Student: How does a binder grip a beta strand that needs both backbone hydrogen bonds and cover for its greasy side chains? This site belongs to a DUF2642 domain-containing protein from Paenibacillus.

Target: MLRRKLMRSLTQIRLMIARLNSRINALQEQVNDLQGTPSSSVMALLRGKLNTRITVETTAGSVFGTLIAIGEDYVQIAEPNGSIAIIPLRSFLSVA

Starting minibinder, 82 residues: SPPRRVTQPFRYLFTNKKGEPRVVDFTVTAEPAGEPEDVRVTIDNPEVVAEGALRDEDGAFLRLRDKDVGDVFDNPLKFPPQ

Backbone model:
């Protein structure tokens, strides 16, 4: 019982460390991109399309649906089949 | 008022560090877990791990566990209102 709780705590700590490392890497990429590609203009375009139907061309394919959420570096699109597509902005090719 | 249990399919679309396009499909079931604001999450894809405390207003932190590529999705997801 006590050993099992300790192993679960160690697992949670490892997951938190991995999450922190992933966030550090994402922040590093943002710093590297500060010279600025058009991500801020893409975000402005996306905010204007919130709750509208859009088509996004991504590196993994085309996604059509309603733009329902805009996160820091990703969007959520509600597809007609009931699924929510999650697309990181770094995977965007174009928006229509 | 929001539903007590939500089941929502997701598709995560990205390009891994090897340059390969990936699509990860998973379904999340979220339900109240006793105390106010606590949410229990069940995910039907072992490549996706829920982390941290989940709250209705904050959504869920989900990670893509992909040992071959190292990158993970690490942003809160919001469930649509029911």

Tutor: All structures and outcomes here are computed predictions, not measurements. The binder's first strand pairs with the backbone of target Ile84 and Ile86, while its sixth reaches target Tyr74 and Arg90. Each design is compared with the parent, the best so far.

Student: Which way does F14L+P80Y shift affinity? First-strand Phe14 grazes target Thr59, Ala60, Pro88 and Ser91; binder loop residue Pro80 has no steady contact.

Tutor: Downward; predicted affinity drops. Leu14 only brushes the target, and Tyr80 finds no partner. The pose shifts and gains hydrogen bonds to target Ser91 and Arg90, so the contacts don't explain the decline.

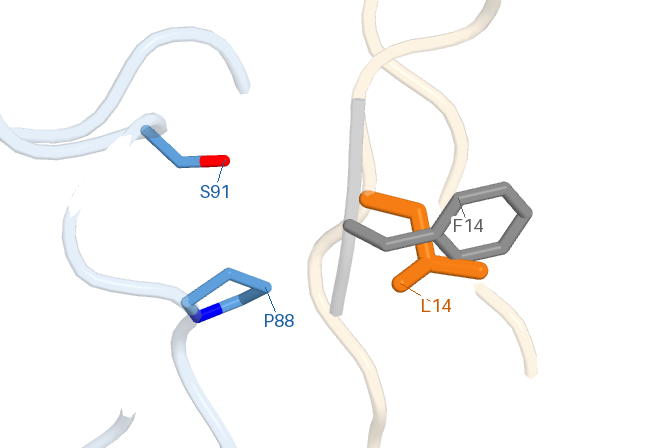
F14L near target Pro88 and Ser91, with the old side chain gray, the new orange and target residues blue. In every panel, a dashed line is a polar contact in that particular model; the text follows the consensus of the predictions, so the two can differ.

Student: How does affinity change with R11T+V23F? Binder Arg11 pairs with the target strand and forms a salt bridge with its Glu79; second-strand Val23 grazes target Ala60.

Tutor: Predicted affinity falls sharply, and no reliable pose emerges. Threonine cannot form that bridge and phenylalanine may crowd the edge, so either could be responsible.

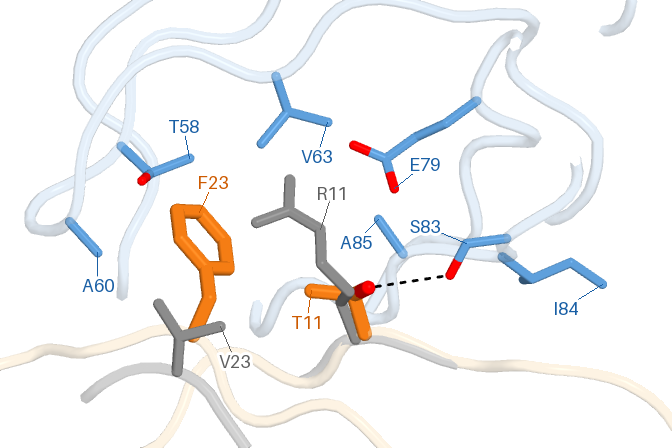
R11T+V23F near target Ala60, Glu79 and Ile84.

Student: Does L13R+D74T hurt or help? Binder Leu13 rests against target Ala60, Val63 and Ala85; sixth-strand Asp74 has no steady partner.

Tutor: It hurts predicted binding badly, leaving the binder's placement uncertain. Pushing a charge into that nonpolar patch is a plausible cause.

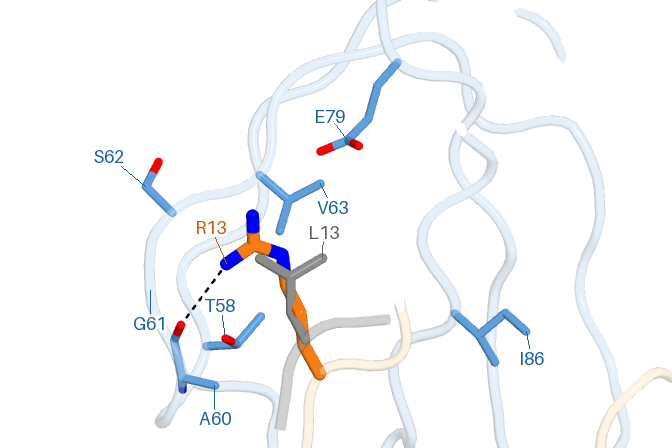
L13R near target Ala60, Val63 and Ile86.

Student: Does F10I+P76A hold the target more firmly? Binder Phe10 covers target Ile84 and Ile86; binder Pro76 makes a backbone hydrogen bond to target Tyr74.

Tutor: No, far less firmly by prediction, with no dependable pose. Losing either the ring's broad cover or proline's rigidity could explain it.

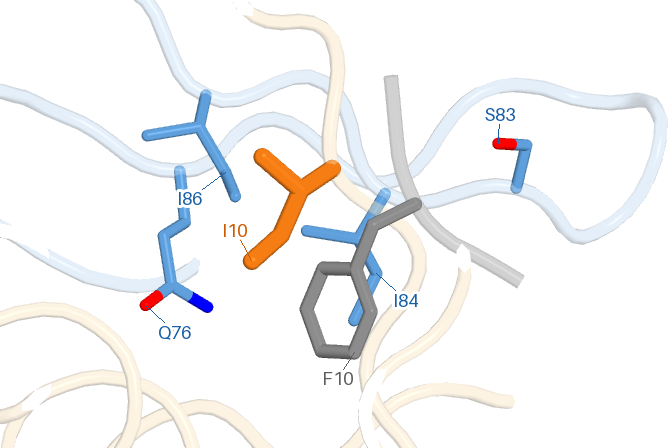
F10I near target Ile84 and Ile86.

Student: How would you characterise Y12E+D74Y? Binder Tyr12 lies against target Ile86 and Pro88, while binder Asp74 remains unengaged.

Tutor: Predicted binding is impaired. In a shifted pose, Glu12 keeps only target Ile86, and the new Tyr74 skims target Ile84. Glutamate probably suits this nonpolar surface less than a ring does.

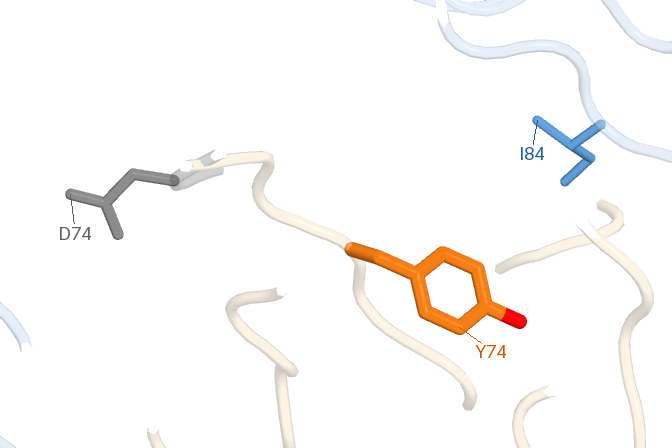
D74Y beside target Ile84.

Student: Would F61Y+N75V make a stronger or weaker binder? Fifth-strand Phe61 grazes target Arg23; binder Asn75 hydrogen-bonds to target Asp73 and leans on target Tyr74.

Tutor: Much stronger, as modelled, and this design becomes the parent. Tyr61 brushes target Leu15, and Val75 target Gln76 and Ile86. The pose shifts, and binder Asp74 gains backbone hydrogen bonds to target Tyr74 and Gln76. A better-seated sixth strand may be the reason, though neither edit can be credited alone.

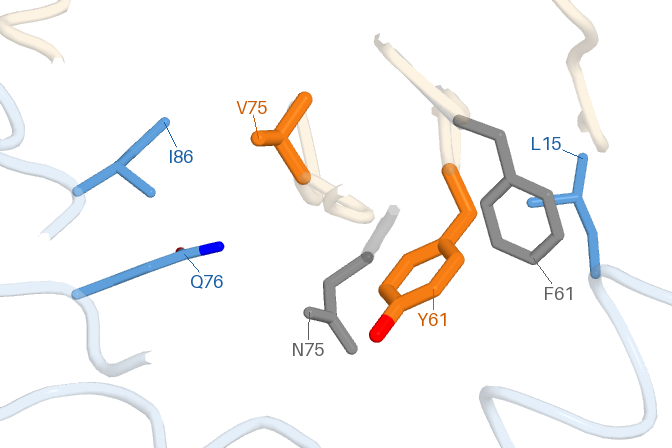
F61Y+N75V near target Leu15, Gln76 and Ile86.

Student: Which way does Y12V+D74E move affinity? Binder Tyr12 still covers target Ile86 and Pro88, and Asp74 makes those new bonds.

Tutor: Steeply downward, in the prediction. Val12 misses target Pro88, while Glu74 loses the bonds and merely grazes target Arg14. Both strands probably loosen their hold.

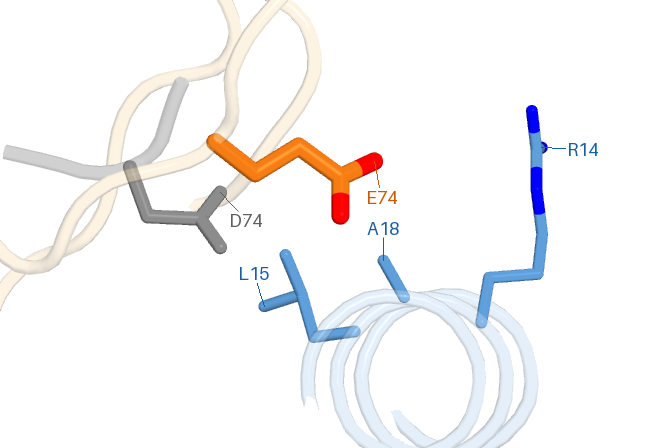
D74E near target Arg14, Leu15 and Ala18.

Student: What happens with L62H+V69Y? Fifth-strand Leu62 brushes target Leu15, and binder loop residue Val69 brushes target Arg90.

Tutor: Predicted affinity falls greatly. Neither replacement holds a contact, binder Asp71 loses its salt bridge to target Arg90, and binder Phe73 leaves target Tyr74 and Ile86. These peripheral positions may help position the sixth strand.

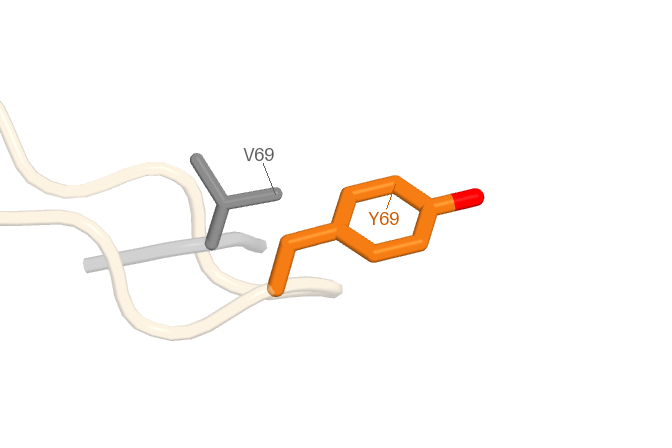
V69Y, with no target residue close enough to draw.

Student: Does Q8N+D71R help or hurt? Binder Gln8 hydrogen-bonds to the backbone of target Gly82 and touches target Ile84; binder Asp71 pairs with target Arg90.

Tutor: It is predicted to hurt severely. The shorter Asn8 loses contact, and in a shifted pose Arg71 bridges to target Asp73 and meets target Pro88. The new charge pair apparently cannot repay the losses.

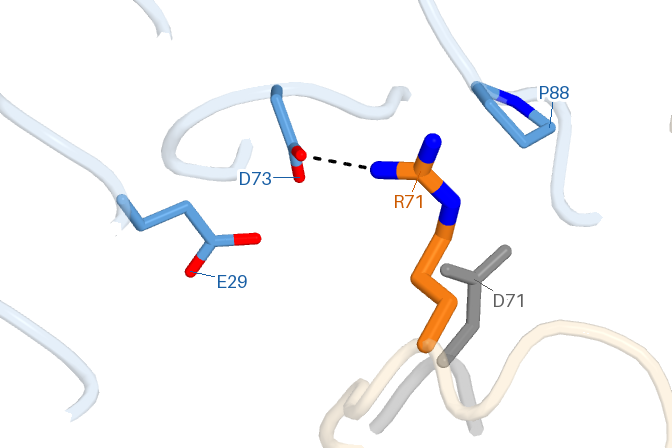
D71R near target Glu29, Asp73 and Pro88.

Student: Is the target held more firmly with E37M+E51Q? Binder loop residue Glu37 grazes target Gln12, and fourth-strand Glu51 grazes target Thr11.

Tutor: No, about as firmly in the model, so the parent stays. Met37 gains a backbone hydrogen bond to target Gln12, and Gln51 has no lasting contact. These fringe contacts seem to matter little.

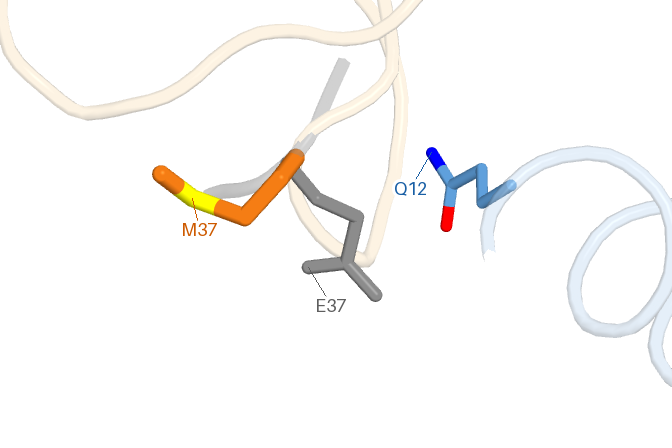
E37M beside target Gln12.

Student: What is the outcome of Y12L+T15V? Binder Tyr12 spans target Ile86 and Pro88; binder Thr15 hydrogen-bonds to target Thr59.

Tutor: Predicted binding is greatly impaired. Leu12 loses target Pro88, and Val15, lacking a hydroxyl, just rests against target Thr59. The pose shifts and binder Phe73 disengages. Glutamate, valine and leucine at position 12 all miss that proline, suggesting that the ring's reach matters.

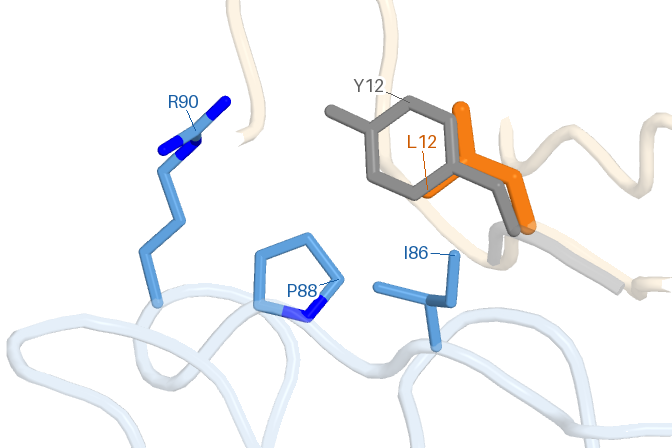
Y12L near target Ile86, Pro88 and Arg90.

Student: Is F14V+F73A stronger or weaker? Binder Phe14 now sits on target Pro88, and Phe73 on target Tyr74 and Ile86.

Tutor: It is expected to be far weaker. Val14 only skims target Ala60 and Ser91, and Ala73 holds nothing steadily. The smaller side chains probably leave nonpolar surface uncovered.

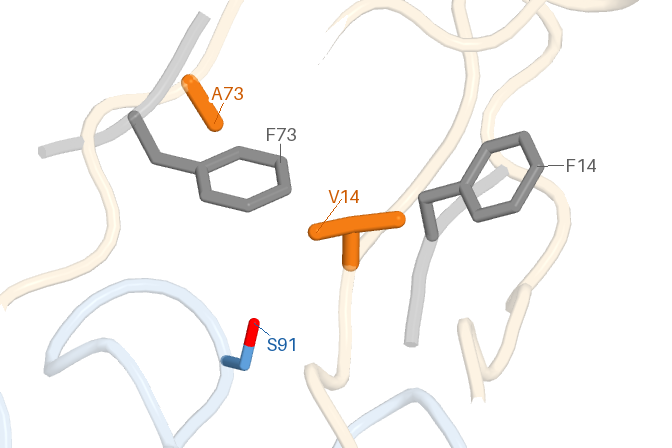
F14V+F73A, with target Ser91.

Student: Where does L54D+F73I send affinity? Fourth-strand Leu54 nestles against target Leu15 and Met16, while binder Phe73 covers target Tyr74 and Ile86.

Tutor: Far downward, by prediction. Both positions lose contact, the pose shifts, and binder Asp71 and Asp74 lose their bonds to the target. Aspartate likely suits those greasy partners poorly, and isoleucine may not replace a flat ring.

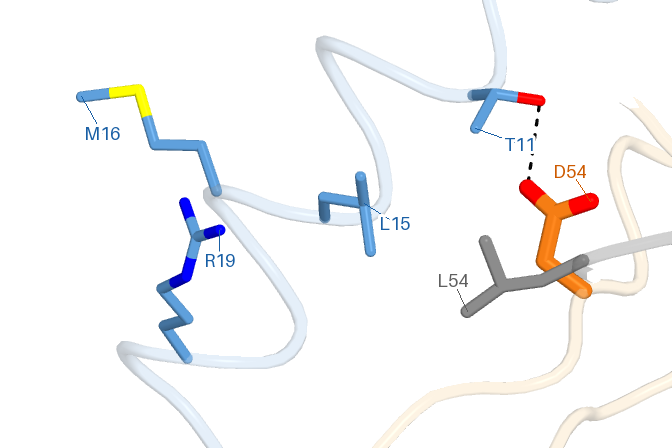
L54D near target Leu15, Met16 and Arg19.

Student: What change follows R11L+D71I? Binder Arg11 and Asp71 form salt bridges with target Glu79 and Arg90, respectively.

Tutor: Predicted affinity falls steeply. Leu11 keeps the backbone pairing and touches target Ala85, while Ile71 meets target Pro88. Nonpolar contact seems a poor substitute for the charge pairs.

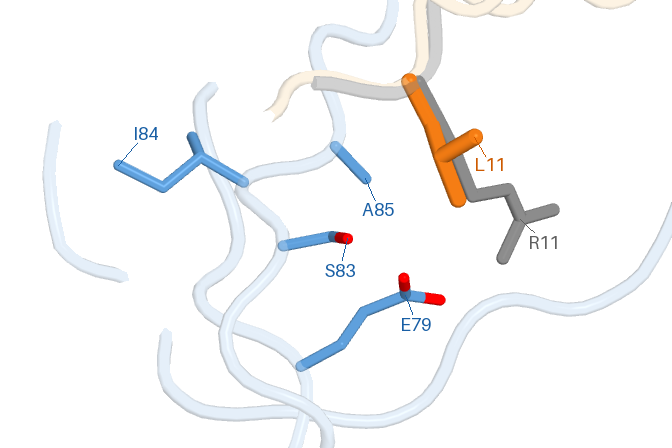
R11L near target Glu79, Ile84 and Ala85.

Student: Does L13Y+F73N hurt or help? Binder Leu13 touches target Ala60 and Val63; binder Phe73 touches target Tyr74 and Ile86.

Tutor: It hurts modelled binding greatly. Tyr13 keeps its backbone pairing and meets target Val63, Ala85 and Ile87, but Asn73 disengages, the pose shifts and binder Asp74 loses its bonds. Extra bulk at 13 or the missing ring at 73 could be responsible.

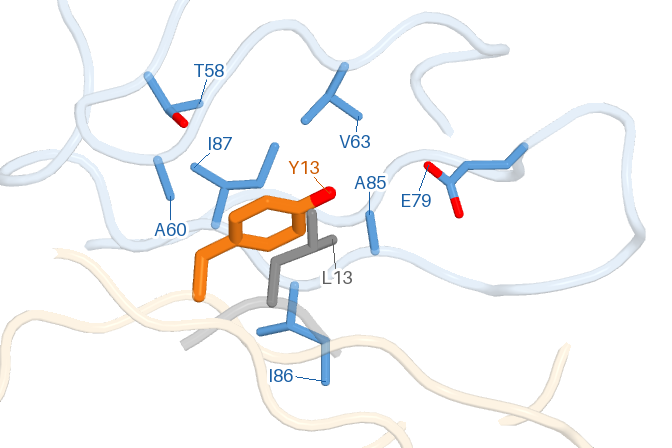
L13Y near target Val63, Ala85 and Ile87.

Student: Does K67P+P76F give a firmer hold? Binder loop residue Lys67 has no steady contact, and binder Pro76 now only grazes target Gln76.

Tutor: Yes, predicted binding is firmer, and this design becomes the parent. Neither new residue steadily touches the target, and binder Tyr12 loses target Ile86, so the contacts don't explain the gain.

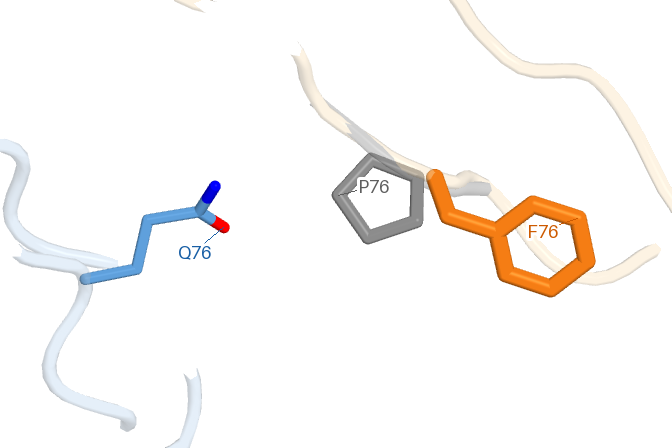
P76F near target Gln76.

Student: Which design is best overall?

Tutor: The one carrying F61Y+K67P+N75V+P76F. It is predicted to bind far better than the start, with a confidently modelled interface.

Final sequence: SPPRRVTQPFRYLFTNKKGEPRVVDFTVTAEPAGEPEDVRVTIDNPEVVAEGALRDEDGAYLRLRDPDVGDVFDVFLKFPPQ

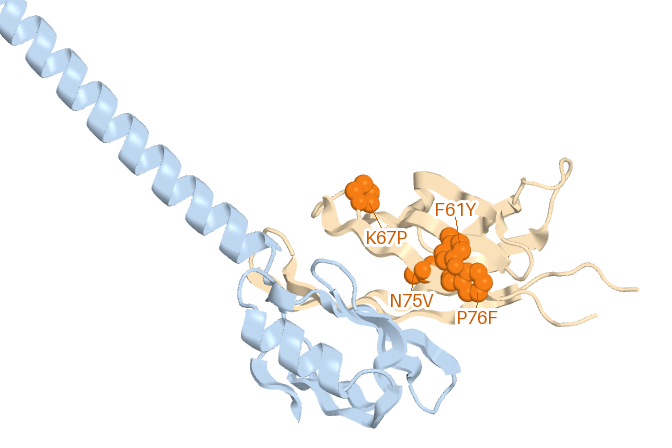
The final complex, with the target pale blue, the binder pale orange and side chains changed from the start as orange spheres.

Student: So what does this target want from a binder?

Tutor: The predictions favor a first strand paired with target Ile84 and Ile86. Along it, they favor rings at binder Phe10 over those isoleucines and at Tyr12 and Phe14 over target Pro88, with nonpolar Leu13 against target Ala60 and Val63. Polar Gln8 and Thr15 fasten its ends to target Gly82 and Thr59.

They also favor opposite charges, with binder Arg11 facing target Glu79 and binder Asp71 facing target Arg90. The sixth strand does best with aromatic Phe73 on target Tyr74 and Ile86, and Asp74 making backbone bonds to target Tyr74 and Gln76.

Because the edits come in pairs, each residue's role is an inference. Still, the predictions argue against shrinking those rings, putting charge on nonpolar patches, giving up the salt bridges, or making peripheral changes that unseat the sixth strand.